Biochemist: How does a small protein grip a surface where greasy and aromatic side chains lie among charged ones? That is the problem posed by this site on the copper resistance protein NlpE from Psychroflexus.

The target sequence is: MKNILMFILVATLLSSCTKTKKQEQKEEKQEKQEEVIDNHTSQISLDWAGTYQGVIPCADCPGIEMTVKLSEDQSIEIKSVYQDKDTEFIEDSEFEWLDDGLRIYSEVDKQKYYFKIEENQIVFLDQEGNKIDSDLNYTLKKQTNEN

The starting minibinder, 73 residues long, is: DEEEEIELLLRILDRAIKEIERKIKEEEKKDGGGGSSEALKILKDLLKKMQKAMFMIFLAHPEYLERWIKELQ

Backbone model:
Amino acid sequence: MKNILMFILVATLLSSCTKTKKQEQKEEKQEKQEEVIDNHTSQISLDWAGTYQGVIPCADCPGIEMTVKLSEDQSIEIKSVYQDKDTEFIEDSEFEWLDDGLRIYSEVDKQKYYFKIEENQIVFLDQEGNKIDSDLNYTLKKQTNEN
Amino acid sequence: DEEEEIELLLRILDRAIKEIERKIKEEEKKDGGGGSSEALKILKDLLKKMQKAMFMIFLAHPEYLERWIKELQ
């Protein structure tokens, strides 16, 4: 496995030098959507700072109760409670906006988290930063201040 | 076969998580709940790492999670 990863990295670099000039030039020109949509981005247009809560799928429990707090200084706190188990996690890190200003990325203890930031909710994304195509819930709803 | 390898890894992780949870409960019951605090910290840290690994695998392969949950029911 380690050797395969090293070979993949080398091959990618070589391809980038010789073959990807046209496609990367194409994508760089089309990055306009990520660069130009400043007024349409969640980062600029939404009140994204706050606390988000929801129950997401669990492999061997009824659900994982997730609480994600996004702060204006770009810190993130992720609390996970496995239902019917005595296990709880609190993870603290920082997040970065992706170039589209719609998604965030955080690395917590070498684990990658991607979220889509929407009005009054965030959505868990897969390990490639893409929408999870599932009937199961991956949405966390923004919590109001204490009622 | 990548699918078979991932499914085997998930089953190994599931078994390990259950065994670590059992060991934690045994350790917590020693001396009326006063088991070794260093042993408990090590076991709980390991449990967290394994649960996180399993969660991250399912984030990379969410279709396996739906199938996995169906098998538990």

Structural biologist: It has to cover the hydrophobic patch while giving nearby polar groups suitable partners. Helix 2 of the binder lies across the target's strands, helix 3 meets its loops, and helix 1 touches the edge. Nothing here is measured: structures and binding effects alike are computed. Each round makes one swap in the template, meaning the best design so far.

Biochemist: Start with E66I in helix 3. The binder's glutamate hydrogen-bonds to target S134 and rests against L136.

Structural biologist: That is a predicted loss. Isoleucine still meets target L136 but cannot make the hydrogen bond, so this loop probably prefers a side chain with a polar tip.

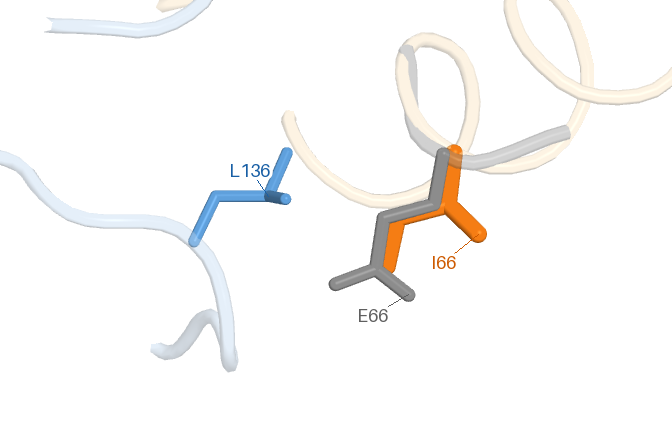
Binder swap E66I near target L136, with the old side chain in gray overlaid on the new pose, the new one in orange and the target in blue. Only one of the repeated predictions is pictured each time, with dashes for its possible hydrogen bonds; a bond that most other predictions lack is treated as absent in the text.

Biochemist: What about E21Q in helix 1, where the glutamate forms a salt bridge with target K85?

Structural biologist: It scores below the template. Glutamine only grazes target D60 and K85. Since it is similar in size to glutamate, the missing charge is the likely cause.

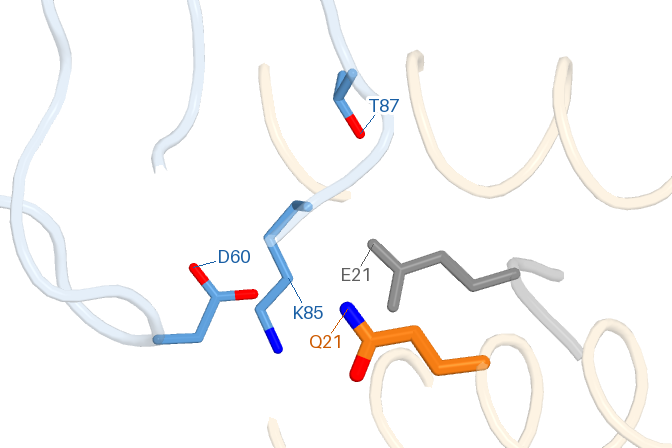
Binder swap E21Q with target D60, K85 and T87.

Biochemist: In helix 2, binder K52 pairs with target E91, hydrogen-bonds to Y113 and lies against Q111. How does K52F fare?

Structural biologist: It is disfavored by the calculation. The ring touches target Q111 and Y113, but the polar bonds vanish and neighboring contacts shift. A rigid ring may fit too awkwardly here to make up for them.

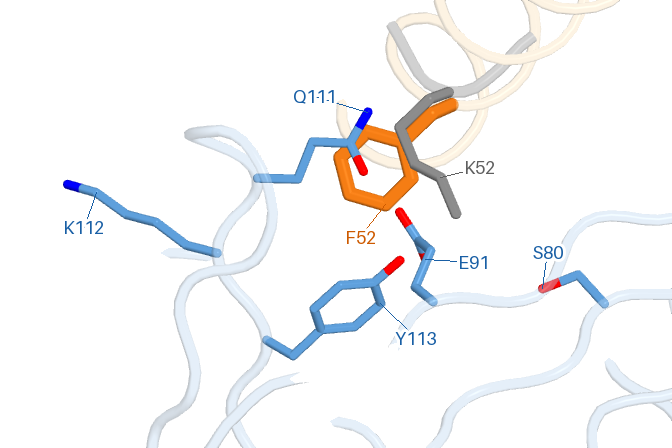
Binder swap K52F with target E91, Q111 and Y113.

Biochemist: And K48F, one turn earlier, where the lysine leans on target F89?

Structural biologist: It scores level with the template, which stays. Phenylalanine also meets target F89, while binder Q51 loses touch with target T87. Pairing the rings apparently adds no net benefit.

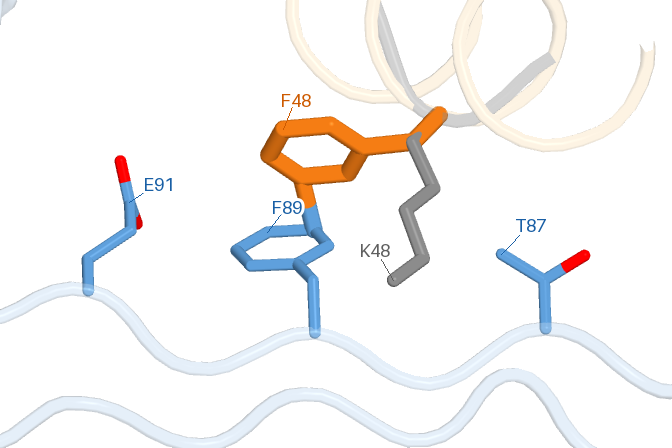
Binder swap K48F with target T87, F89 and E91.

Biochemist: At the end of helix 2, binder A60 touches target Q127. What does A60D do?

Structural biologist: It is predicted to boost binding and becomes the template. Aspartate hydrogen-bonds to both the side chain and backbone of target Q127, and binder M56 now engages that residue too. Those bonds seem to outweigh the like charge of nearby target D126 and some contacts lost elsewhere.

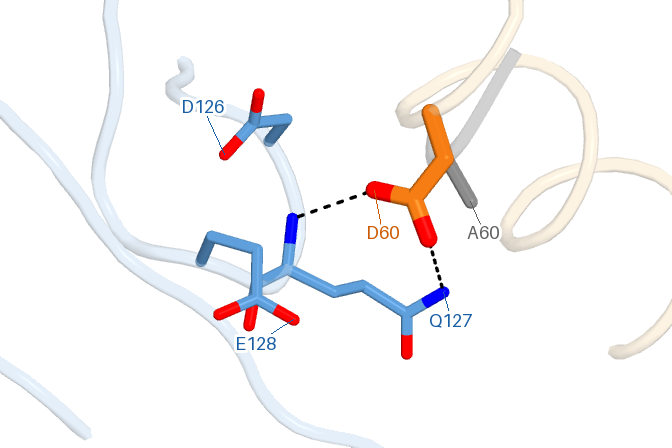
Binder swap A60D with target D126, Q127 and E128.

Biochemist: E66K reverses the charge of the binder residue that meets target S134 and L136. What follows?

Structural biologist: Essentially no predicted change, so glutamate stays. Lysine keeps the contact with target L136 and forms a salt bridge with D135. One polar link appears to replace another, an option isoleucine lacks.

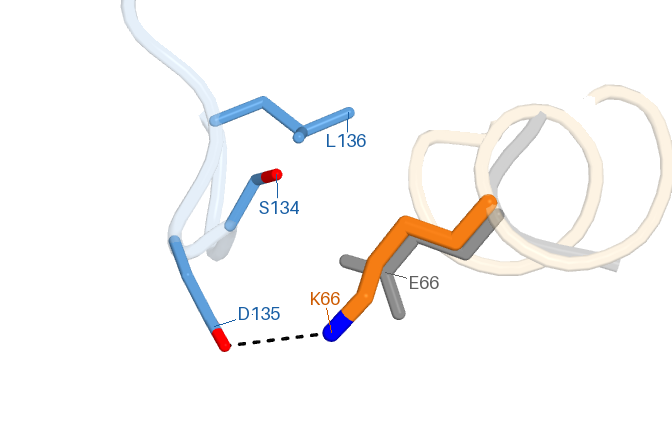
Binder swap E66K with target S134, D135 and L136.

Biochemist: Binder M56, in helix 2, lies against target Q111, Y113 and Q127, and its backbone hydrogen-bonds to Q127. What about M56F?

Structural biologist: A predicted gain, and it is carried forward. Phenylalanine contacts the same residues, and its flat face may fit them better than flexible methionine. Binder W68 also recovers a hydrogen bond to the backbone of target A59.

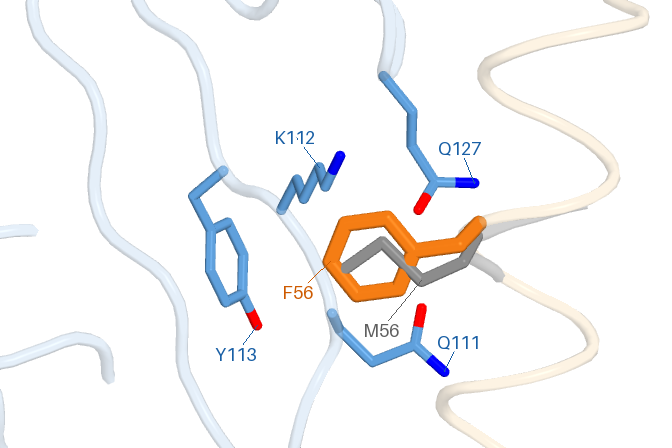
Binder swap M56F with target Q111, K112, Y113 and Q127.

Biochemist: And I12E in helix 1? That isoleucine has no lasting contact with the target.

Structural biologist: The calculation is indifferent, and the template stands. Glutamate finds no partner either, presumably being too far from the interface.

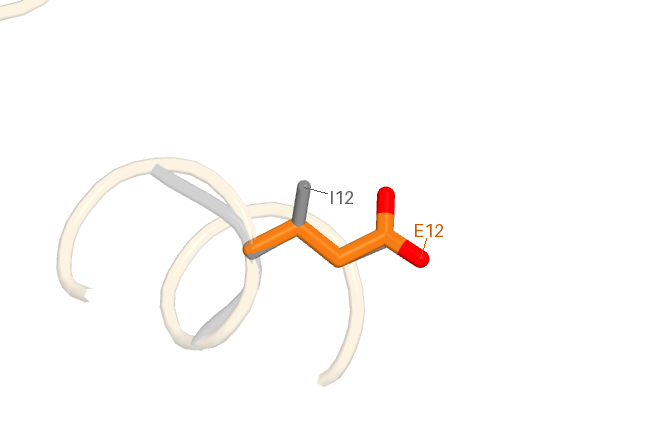
Binder swap I12E, with no target residue near enough to draw.

Biochemist: F56Y adds a hydroxyl to the binder ring that sits against target Q111, Y113 and Q127. How does it compare?

Structural biologist: It scores far below the template. Tyrosine gains a hydrogen bond to target Y113 but leaves Q127. Binder K52 also loses a hydrogen bond to target S80, and binder L59 parts from target Y138. Accommodating the hydroxyl may disturb the seating of helix 2.

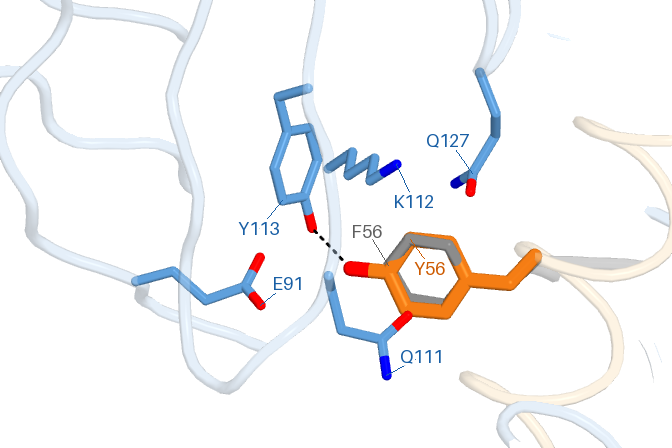
Binder swap F56Y with target Q111, Y113 and Q127.

Biochemist: In the template, K52 hydrogen-bonds to target S80 and Y113, touches F89 and pairs with E91. What happens with K52L?

Structural biologist: It is computed to be neutral, and lysine stays. Leucine keeps only the contact with target F89, but binder Q51 gains hydrogen bonds to target D60 and K85, which may compensate. So the charge looks dispensable, and phenylalanine's earlier loss may owe something to shape.

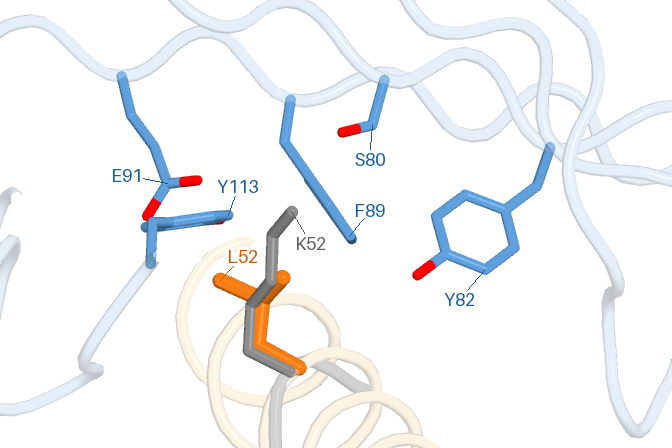
Binder swap K52L with target S80, F89, E91 and Y113.

Biochemist: Binder M54, also in helix 2, just brushes target A59. What does M54R bring?

Structural biologist: It is favored by the calculation and joins the template. Arginine lies along target A59 and D60 and forms a salt bridge with that aspartate, to which binder Q51 now hydrogen-bonds. A long cationic side chain likely suits this acidic loop.

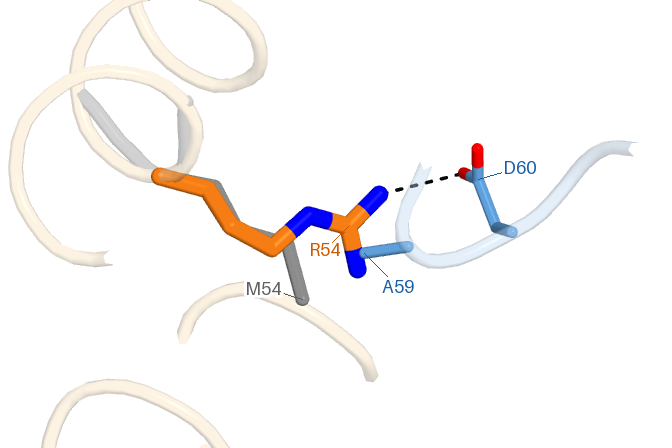
Binder swap M54R with target A59 and D60.

Biochemist: And K48R? The binder's lysine now rests on target F89 and E91.

Structural biologist: Neither a predicted gain nor a loss, so it is not kept. Arginine holds on to target F89 and forms salt bridges with E91 and D109, while binder K52 slips off that ring. The contacts do not readily explain why the bridges add nothing.

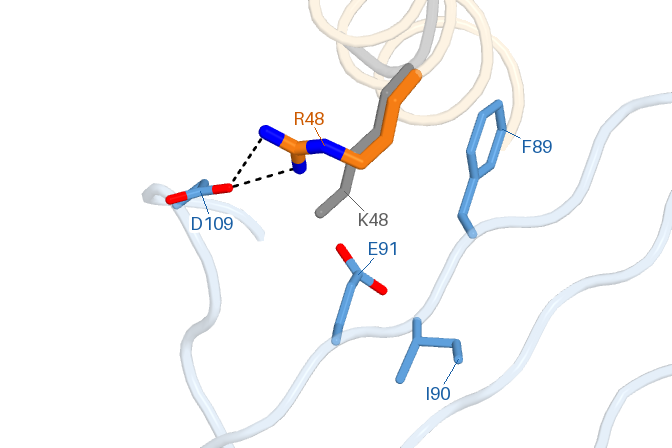
Binder swap K48R with target F89, E91 and D109.

Biochemist: How does E66K do on this template? The glutamate hydrogen-bonds to target S134 and the backbone of D135, and touches L136.

Structural biologist: Again it scores about even, and glutamate remains. Lysine pairs with target D135 and still meets L136, though binder L65 loses its contact there. It looks like another equal exchange of polar partners.

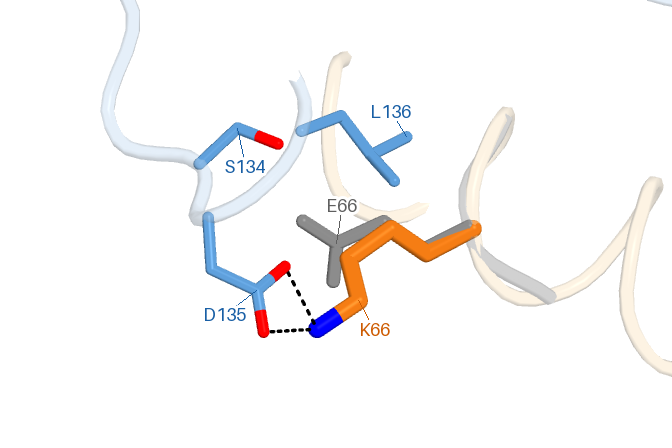
Binder swap E66K beside target S134, D135 and L136.

Biochemist: Near the end of helix 3, binder L72 makes only glancing contact with target A59. What of L72N?

Structural biologist: Predicted binding hardly moves, and leucine stays. Asparagine has no persistent target contact, suggesting that the original touch matters little.

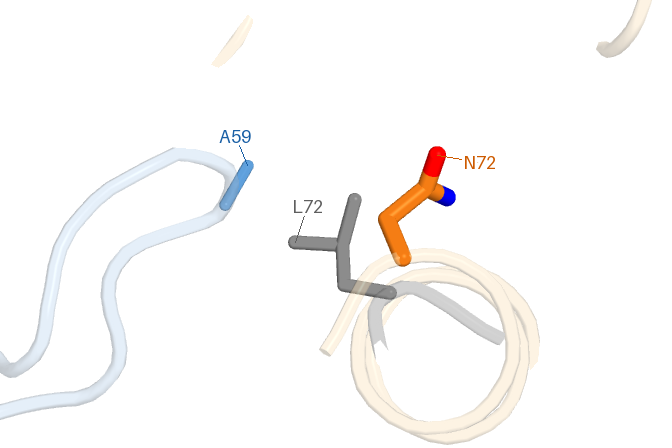
Binder swap L72N with target A59.

Biochemist: L13I changes the branching of a helix 1 residue that has no regular partner on the target. Any effect?

Structural biologist: It scores alongside the template and is set aside. Isoleucine forms no stable contact either, so the interface probably does not sense the difference.

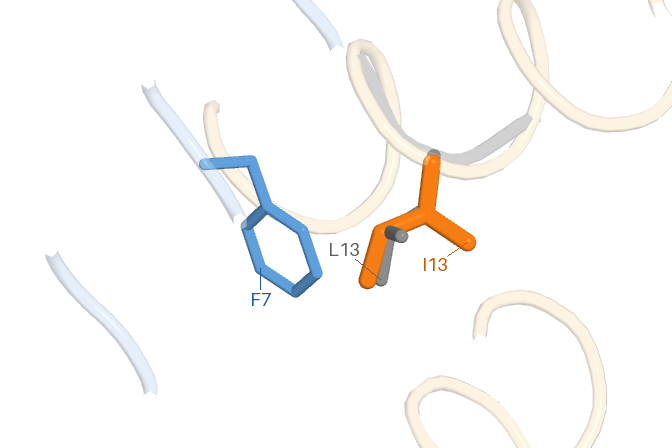
Binder swap L13I with target F7.

Biochemist: What about L8R, also in helix 1, where the leucine does not consistently reach the target?

Structural biologist: That round is computed to be neutral, leaving the template unchanged. Arginine does not engage the target, and a charge without a partner seems to offer little.

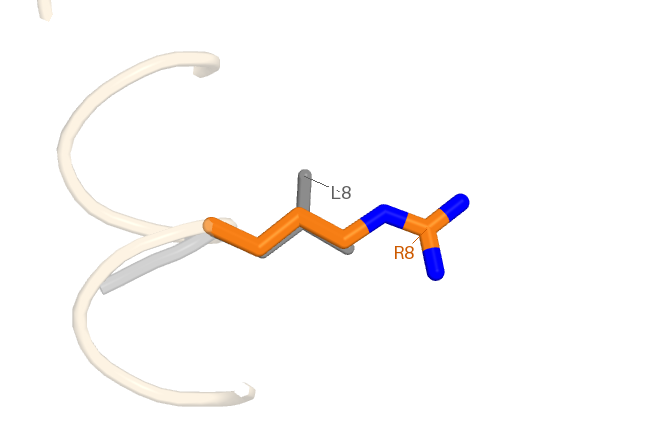
Binder swap L8R, with no target residue near enough to draw.

Biochemist: In helix 3, binder W68 lies against target A59 and hydrogen-bonds to its backbone. How does W68F fare?

Structural biologist: It is predicted to diminish binding, so tryptophan stays. Phenylalanine still touches target A59 but lacks the indole NH that donates the hydrogen bond, which is the likely cost. Binder R54 also loses its packing against target D60.

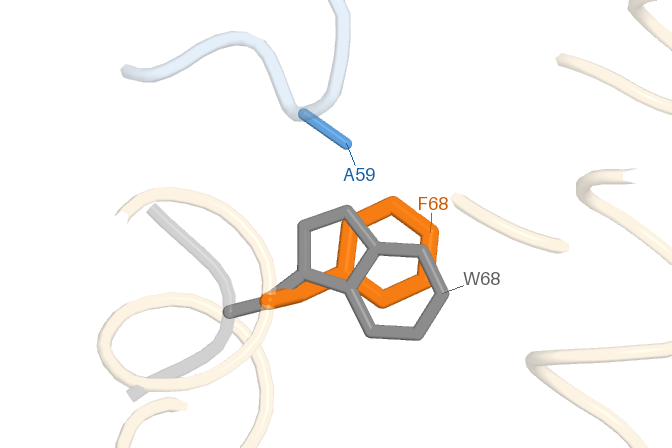
Binder swap W68F with target A59.

Biochemist: Which design comes out best overall?

Structural biologist: The one carrying A60D, M56F and M54R. It scores far above the starting design, and its interface is predicted with confidence.

Its sequence is: DEEEEIELLLRILDRAIKEIERKIKEEEKKDGGGGSSEALKILKDLLKKMQKARFFIFLDHPEYLERWIKELQ

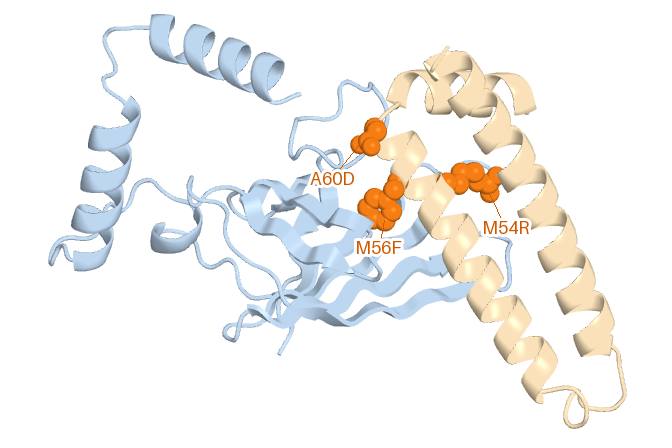
The whole final complex, with the target in pale blue, the binder in pale orange and the side chains from M54R, M56F and A60D as orange spheres.

Biochemist: So what does this target want from a binder?

Structural biologist: The predictions favor a hydrophobic center with well-placed polar groups around it. In that center, binder F55 covers target I56, I64 and F124, while binder F58, L59, P62 and L65 meet the loops. None of these is swapped, so their roles rest on modelled contacts alone. At binder position 56, phenylalanine is preferred over methionine against target Q111, Y113 and Q127.

Around the center, the calculation favors binder R54 opposite target D60, binder D60 bonded to target Q127, binder E21 paired with target K85, and binder W68 donating a hydrogen bond to the backbone of target A59. Other binder positions are more tolerant: 66 accepts glutamate or lysine, 52 accepts lysine or leucine, and 48 accepts lysine, arginine or phenylalanine. The swaps away from the interface make no clear predicted difference.

The things to avoid in the binder are isoleucine at 66, neutral glutamine at 21, phenylalanine at 52 or 68, and above all tyrosine at 56, where a single added hydroxyl brings a large predicted loss despite making a new hydrogen bond.